# Design review: a minibinder against an SRPBCC family protein

An arginine stands out among the nonpolar side chains along one helix of the target, an SRPBCC family protein from Mycobacteriales. That helix and the nearby loops formed the site for a 72-residue minibinder.

Target sequence: MAKGWIGKEVDERFLHDGLKLINVTVPLKASADAVWAVFADLHGSVFFPGFREEHSSPVPGRVGTVRTLSAFKGFLRFDEYYYIWDDVARRRAFYVTNYNRAPIVKTAVAEEHSVAARGNGSVLHWTFVVERKPLLRLISLVATPALSALLRRRFIRRFDGS

Starting binder: MSENLLVLKFALEALGLEGAVKEFEAISKDVDPEKIAEAILKQLDAYQKEGKRPEDNREEISKAIEKALKKL

Folding the sequences together gives this model.
């Protein structure tokens, strides 16, 4: 049985220099403020099937915010530590810590989310970033198109559908 | 087979490199999955530098990968 793992702290350069295992840019009909309001409410911004917020600190959206996610009835559980949060730029980022089960490939994991206005609508940028390890690079050739397309459809459904 | 090796086997099959899967299975118990992934990436990178598309040259690339894996 896999042991827990603390994970790796990262900085802003990792968001640029790392491997974007998921990389979504999606135009939305919803306004930038409307989309950002969903991200500012951490309970409303879990977009992968089977993942849900299990426990979170009571947090205003800001640096130092922690959200706990789980999947498969708590089989997989980890914390998201937010180290960038800018409501003016509509941009946030977190890195993942406190895994109850070490990931198959131990890697730093971070996500960056931002929303820009575009006319009356918006453009959402959503990335999932890992270290550039050979196994992850090879997996990304298959996984990145599939996961990015899946998440893009979920964003359109969430923000532009009814 | 370890979880890393299962993921790697799946990636080979999804990329259409079934010709290399047999050699991968022969060595997978004894070789670090990261070294296997690096060897595969090296072959794919070499083909792209020659201006060849891997999807148009699957048999040739699978043989090159098989050869590379035999050296591990």
């Amino acid at each position: 049985m896999a042991k827990g793992w603390i994970g790796k702290e990262v900085d802003e350069r990792f968001l640029h220099d790392g491997l974007k295992l998921i990389n979504v840019t999606v135009p939305l009909k919803a306004s930038a403020d409307a989309v950002w309001a969903v991200f500012a409410d951490l309970h409303g911004s879990v977009f992968f099937p089977g993942f849900r917020e299990e426990h979170s600190s009571p947090v205003p959206g800001r640096v130092g915010t922690v959200r706990t996610l789980s999947a498969f009835k708590g089989f997989l559980r980890f914390d998201e530590y937010y180290y960038i949060w800018d409501d003016v730029a509509r941009r946030r980022a977190f890195y993942v810590t406190n895994y109850n089960r070490a990931p198959i490939v131990k890697t730093a994991v971070a996500e960056e989310h931002s929303v820009a206005a575009r006319g009356n609508g918006s453009v959402l940028h959503w990335t999932f970033v890992v270290e550039r390890k050979p196994l992850l690079r090879l997996i990304s050739l298959v996984a990145t198109p599939a996961l990015s397309a899946l998440l893009r459809r979920r964003f359109i459904r969430r923000f532009d559908g009814s | 087979m370890s979880e890393n090796l299962l993921v790697l086997k799946f990636a080979l099959e999804a990329l259409g490199l079934e010709g290399a899967v047999k050699e991968f299975e022969a060595i997978s118990k004894d070789v670090d999955p990261e070294k296997i992934a690096e060897a595969i990436l090296k072959q794919l990178d070499a083909y792209q530098k020659e201006g060849k598309r891997p999807e148009d040259n699957r048999e040739e690339i699978s043989k090159a990968i098989e050869k590379a894996l035999k050296k591990l």

All structures and binding changes here were computed, not measured.

At the start, binder helix 1 lay against target Ile104, Leu135, Ile139 and Val142, while binder helix 3 met Pro134, Leu135, Leu138 and the arginine, Arg137. Throughout, residues numbered above 100 are the target's, and the rest are the binder's. Each candidate was made from the template, meaning the best design up to that point.

## 1. V7L+Q43V

Relative to the starting template, V7L+Q43V was predicted to bind far better. On helix 1, Val7 had touched target Ile139, and Leu7 reached Ile104 as well. Position 43, on helix 3, had no lasting target contact before or after. The longer leucine may have filled the nonpolar space better, although neither mutation was tested alone. This candidate became the template.

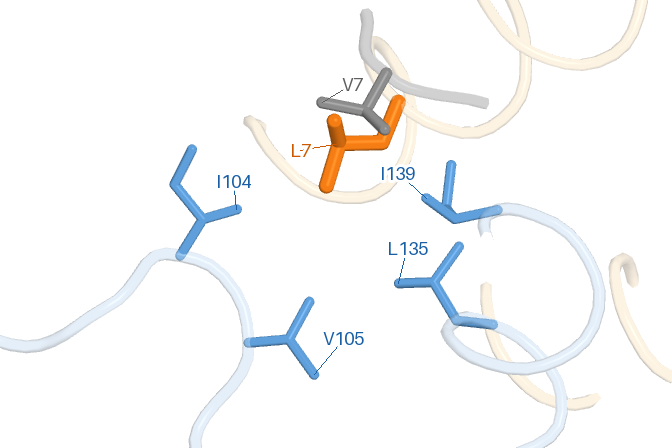
V7L near target Ile104, Val105, Leu135 and Ile139, with the old side chain gray, the new one orange and target residues blue. Throughout, dashed lines are the polar contacts of just the one model drawn; the discussion ignores those that don't recur across predictions.

## 2. N4E+L5N

Set against the template, N4E+L5N bound tighter in the prediction. Glu4 rested on target Leu135 as Asn4 had, and neither residue at position 5 steadily engaged the target. Further along helix 1, Leu8 gained contact with target Leu138, so the benefit may have been indirect. Both mutations were carried forward into the new template.

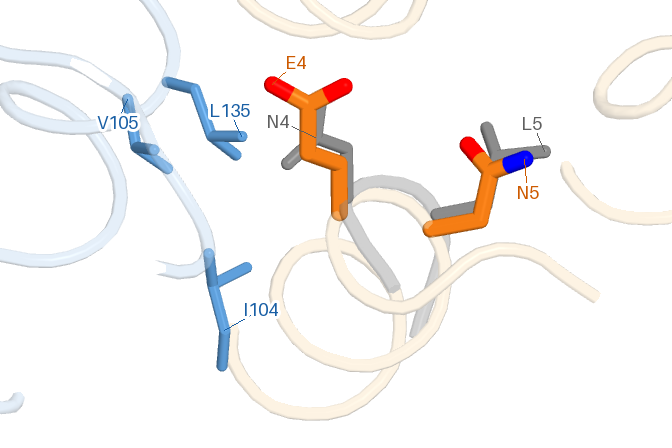
N4E+L5N with target Ile104, Val105 and Leu135.

## 3. F10Y+A14K

For F10Y+A14K, the computed binding verdict was about neutral. On helix 1, Tyr10 only grazed target Val142, like the phenylalanine before it, and Lys14 kept alanine's contact with that valine. The added hydroxyl and charge could presumably remain in solvent. The template was unchanged.

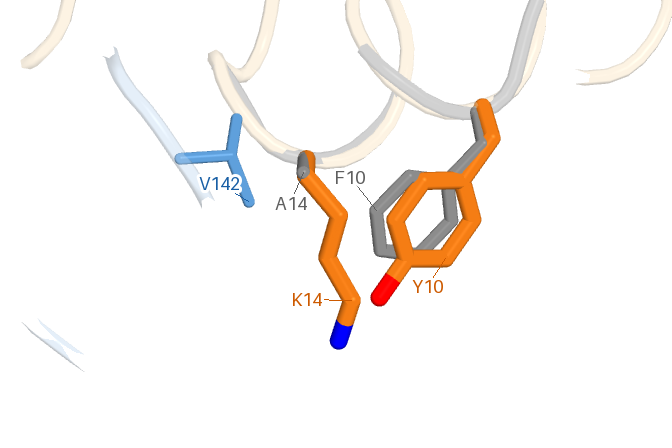
F10Y+A14K beside target Val142.

## 4. L15V+E38K

With L15V+E38K included, the binder was expected to fall far short of the template. Leu15 on helix 1 had spanned target Leu141 and Val142, but the shorter valine held only Leu141. On helix 3, Lys38 retained glutamate's contact with target Pro134 while reversing the charge. Either the reduced reach or the new charge could have been responsible, and neither mutation was kept.

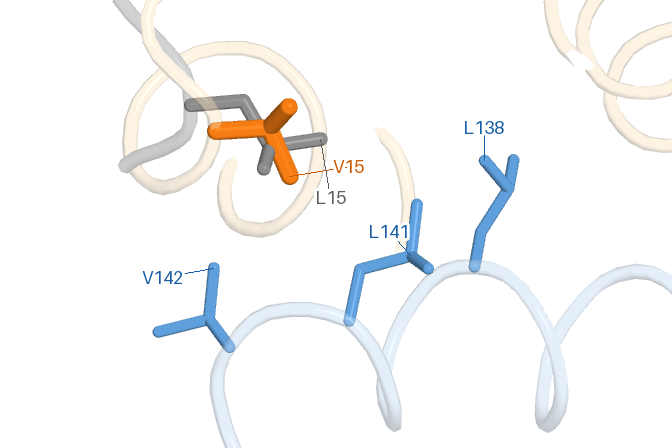
L15V with target Leu138, Leu141 and Val142.

## 5. L15H+A37T

Bearing L15H+A37T, the binder was modelled as binding much less strongly. His15 kept leucine's partners and also met target Leu138, hydrogen bonding to its backbone. On helix 3, Thr37 stayed on Pro134 but traded alanine's Leu135 contact for Leu138.

Binder Glu34 shifted to Pro134, losing both its packing and its backbone hydrogen bond with target Leu135. Binder Leu7 gained Leu135, while Leu8 lost Leu138. A polar ring on a nonpolar patch, extra bulk at position 37, or both may have unsettled the fit, and the template stood.

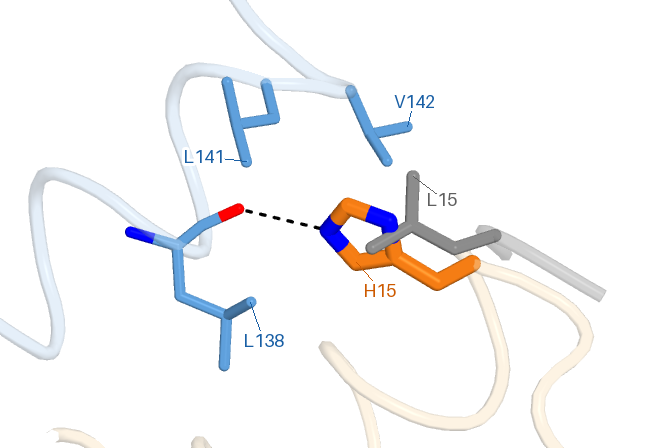
L15H beside target Leu138, Leu141 and Val142.

## 6. L7V+L15S

Compared with the template, L7V+L15S was predicted to bind far worse. Val7 still touched both target Ile104 and Ile139 this time. Small, polar Ser15, however, gave up Leu141 and only brushed Val142. Uncovering that hydrophobic pair was a plausible cost, though shortening residue 7 may have added to it. The candidate was dropped.

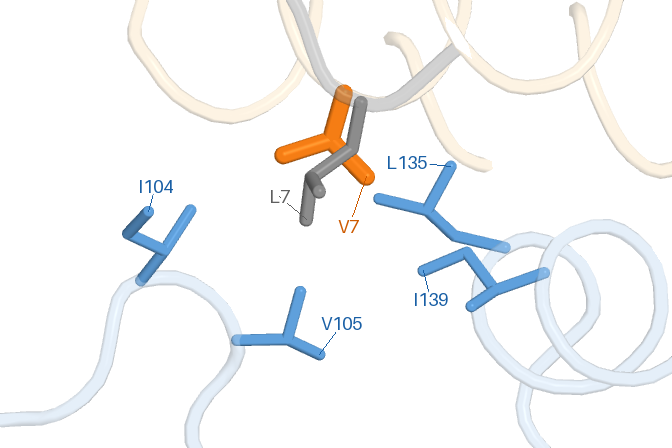
L7V with target Ile104, Val105, Leu135 and Ile139.

## 7. L15P+E38K

Weighed against the template, L15P+E38K came out far weaker in computed binding. The binder could not be placed reliably, leaving the fate of the contacts with target Leu141, Val142 and Pro134 unknown. Proline lacks the backbone hydrogen used in helical bonding and may have distorted helix 1, but the charge reversal at position 38 could not be excluded. Both were set aside.

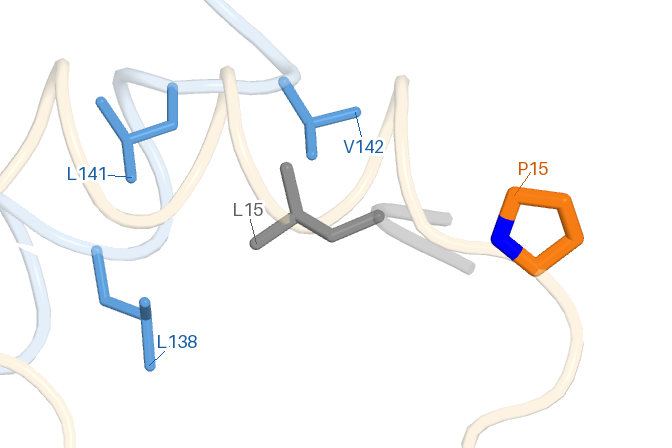
L15P laid onto the template's pose, with target Leu138, Leu141 and Val142.

## 8. E3R+L15M

For E3R+L15M, the predicted effect on binding was roughly neutral. On helix 1, Arg3 preserved glutamate's contact with target Ile104 and added a hydrogen bond to the Ala102 backbone. Met15 covered Leu141 and Val142 and extended to Leu138. Long, flexible and nonpolar, methionine seemed a reasonable stand-in for leucine, but the added contacts brought no clear advantage and the template remained.

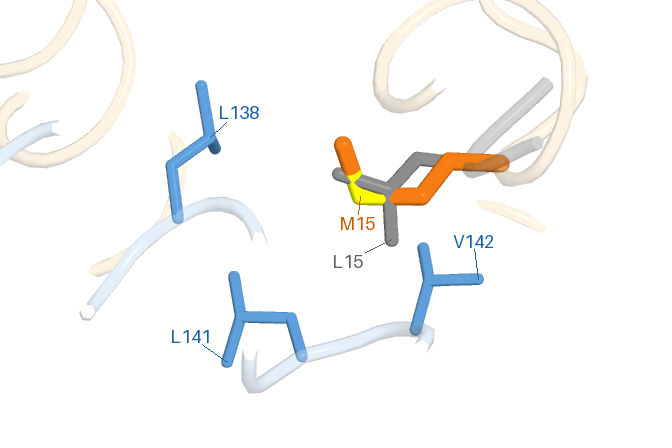
L15M near target Leu138, Leu141 and Val142.

## 9. A37I+I40F

As long as it carried A37I+I40F, the binder was expected to trail the template by a wide margin. On helix 3, Ala37 had sat against target Pro134 and Leu135, and Ile40 against Leu138. No dependable arrangement emerged for the new complex. Enlarging side chains a helical turn apart may have crowded the target helix, and the pair was not retained.

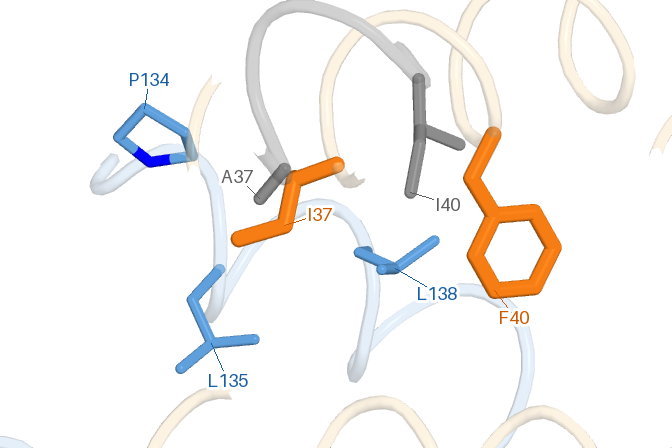
A37I+I40F with target Pro134, Leu135 and Leu138.

## 10. E34I+L41M

Carrying E34I+L41M, the binder held the target much less strongly in the prediction. Ile34 lost glutamate's packing and backbone hydrogen bond with target Leu135 and merely skimmed Pro134. Also on helix 3, Met41 kept leucine's contacts with Arg137 and Leu138 but lost Pro134. A carboxylate can accept a hydrogen bond from an exposed amide near the start of a helix, which isoleucine cannot, and that may explain the decline. The template stayed.

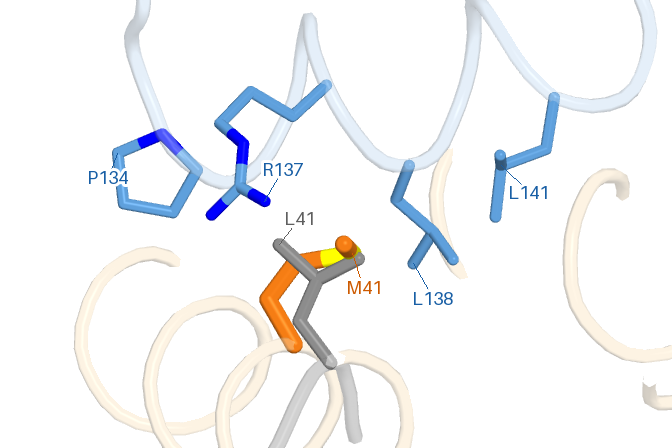
L41M with target Pro134, Arg137, Leu138 and Leu141.

## 11. L15K+E34L

Relative to the template, L15K+E34L was computed to bind far worse. Its placement was too uncertain for contacts to be read. Lysine would bring a charge toward target Leu141 and Val142, while a leucine side chain could not reproduce the hydrogen bond from Glu34 to Leu135. Either mismatch might have sufficed, and neither mutation went forward.

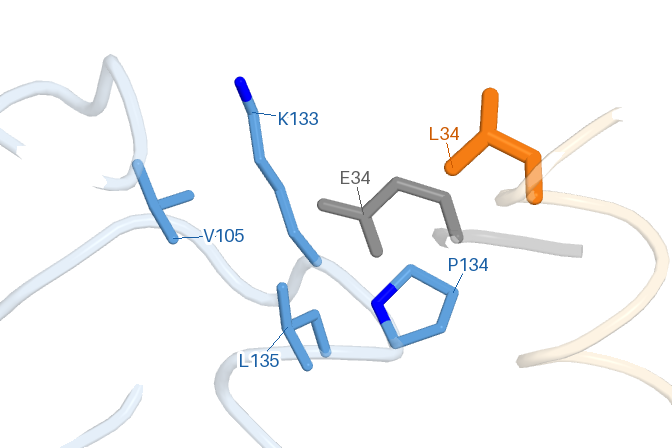
E34L laid onto the template's pose, with target Val105, Lys133, Pro134 and Leu135.

## 12. E4P+L41F

Between E4P+L41F and the template, the candidate was by far the weaker predicted binder. Pro4 touched target Ile104 instead of Leu135. Phe41 held Arg137 but lost Pro134 and Leu138, and the salt bridge from binder Asp45 to Arg137 disappeared. The rigid ring may have fitted poorly beside the arginine, and proline may have disturbed helix 1. The candidate was discarded.

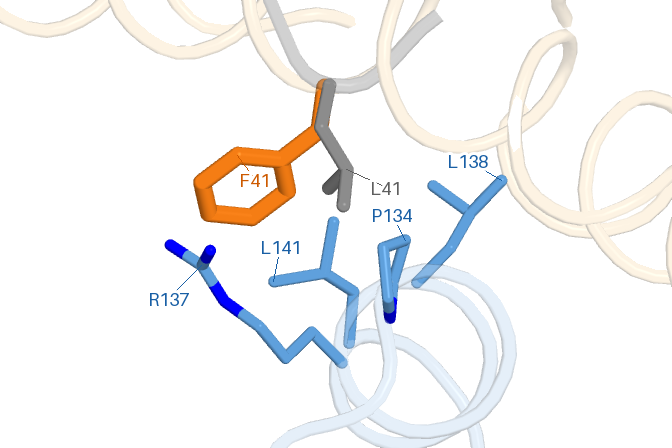
L41F beside target Pro134, Arg137, Leu138 and Leu141.

## 13. E3L+L41M

On E3L+L41M, the modelled binding verdict was essentially neutral. Leu3 leaned on target Ile104 as glutamate had. Met41 kept Arg137 and Leu138 and exchanged Pro134 for Leu141. This apparent tolerance of methionine pointed to E34I as the main liability in candidate 10, assuming that E3L was not masking a loss. The template was kept.

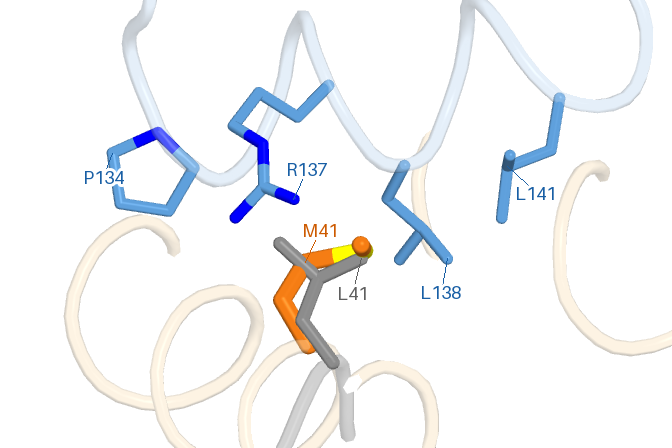
L41M near target Pro134, Arg137, Leu138 and Leu141.

## 14. L7V+L15P

With L7V+L15P present, the binder was expected to underperform the template severely. There was no trustworthy bound structure to inspect. The mutations removed the leucines that had linked helix 1 to target Ile104 and Ile139 at one end of the site and to Leu141 and Val142 at the other. Lost nonpolar bulk and backbone strain were both plausible causes, and the pair went no further.

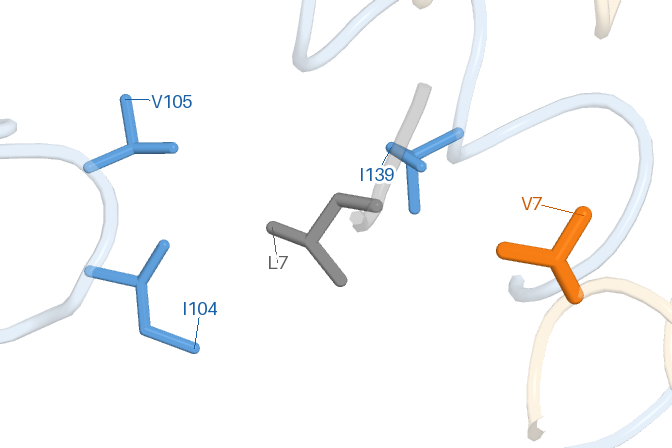
L7V laid onto the template's pose, with target Ile104, Val105 and Ile139.

## 15. E4W+L44F

Bearing E4W+L44F, the binder was predicted to bind far less strongly. Trp4 spread beyond target Leu135 to Ile104, Val105 and Ile139, and binder Pro33 picked up Leu135. Yet binder Leu7 lost Ile104 and Ile139, and Ala11 lost Leu138. On helix 3, Phe44 settled against Leu141, where leucine had only lightly met Leu138 and Leu141. The bulky rings seemed to displace existing packing, so the template stood.

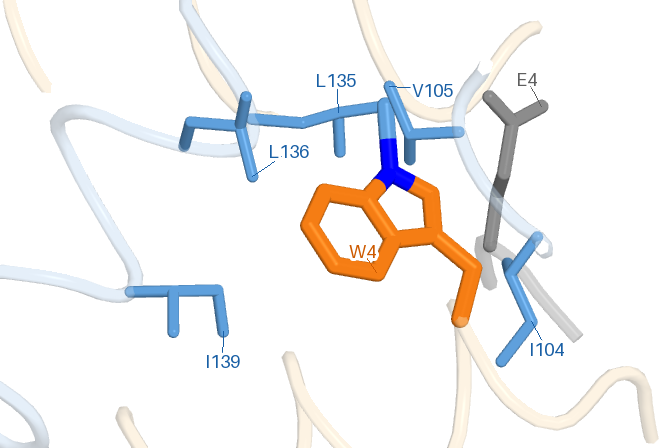
E4W with target Ile104, Val105, Leu135, Leu136 and Ile139.

## 16. E34I+I40L

Compared with the template, E34I+I40L had far worse predicted binding. Ile34 again forfeited the hydrogen bond and packing with target Leu135, scarcely reaching Pro134. Leu40 stayed on Leu138 like the isoleucine it replaced, but binder Leu8 and Ala11 both lost that residue. This strengthened the case for Glu34, although altered branching at position 40 could also have mattered. Neither mutation was adopted.

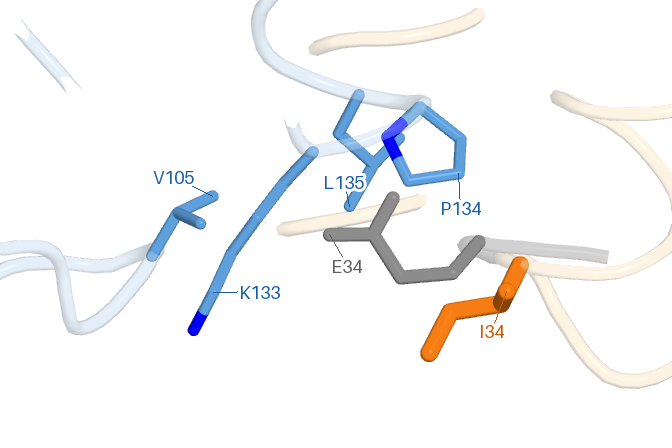
E34I with target Val105, Lys133, Pro134 and Leu135.

## The best design and what the target wants

Candidate 2, carrying N4E+L5N+V7L+Q43V, ranked best overall. Its interface was modelled with confidence, and it was predicted to bind far better than the start.

Final binder: MSEENLLLKFALEALGLEGAVKEFEAISKDVDPEKIAEAILKVLDAYQKEGKRPEDNREEISKAIEKALKKL

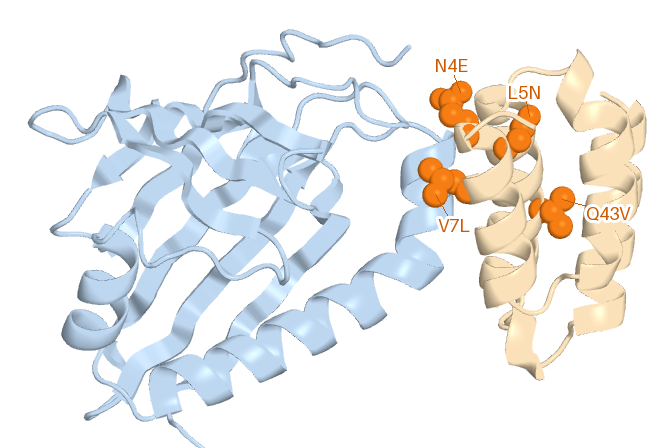
The whole final complex, with the target pale blue, the binder pale orange and side chains that differ from the start as orange spheres.

The predictions favored a closely fitted aliphatic surface with polar anchors, though the paired mutations make each positional preference an inference. On binder helix 1, that meant Leu7 against target Ile104 and Ile139, Leu8 and Ala11 against Leu138, and a long nonpolar residue, leucine or methionine, at position 15 over Leu141 and Val142. Positions 3, 10 and 14 appeared more permissive.

On helix 3, they favored Glu34 bonded to the backbone of target Leu135, a small Ala37, Ile40 against Leu138, and leucine or methionine at position 41. Asp45 paired with target Arg137 but was never varied.

The predictions argued against short, polar or charged residues at position 15, nonpolar replacements for Glu34, and proline in helix 1. They also disfavored candidates with added bulk at position 37 or aromatic rings at 4, 40, 41 or 44. Lys38 and Leu40 remained doubtful, having appeared only alongside other suspect mutations.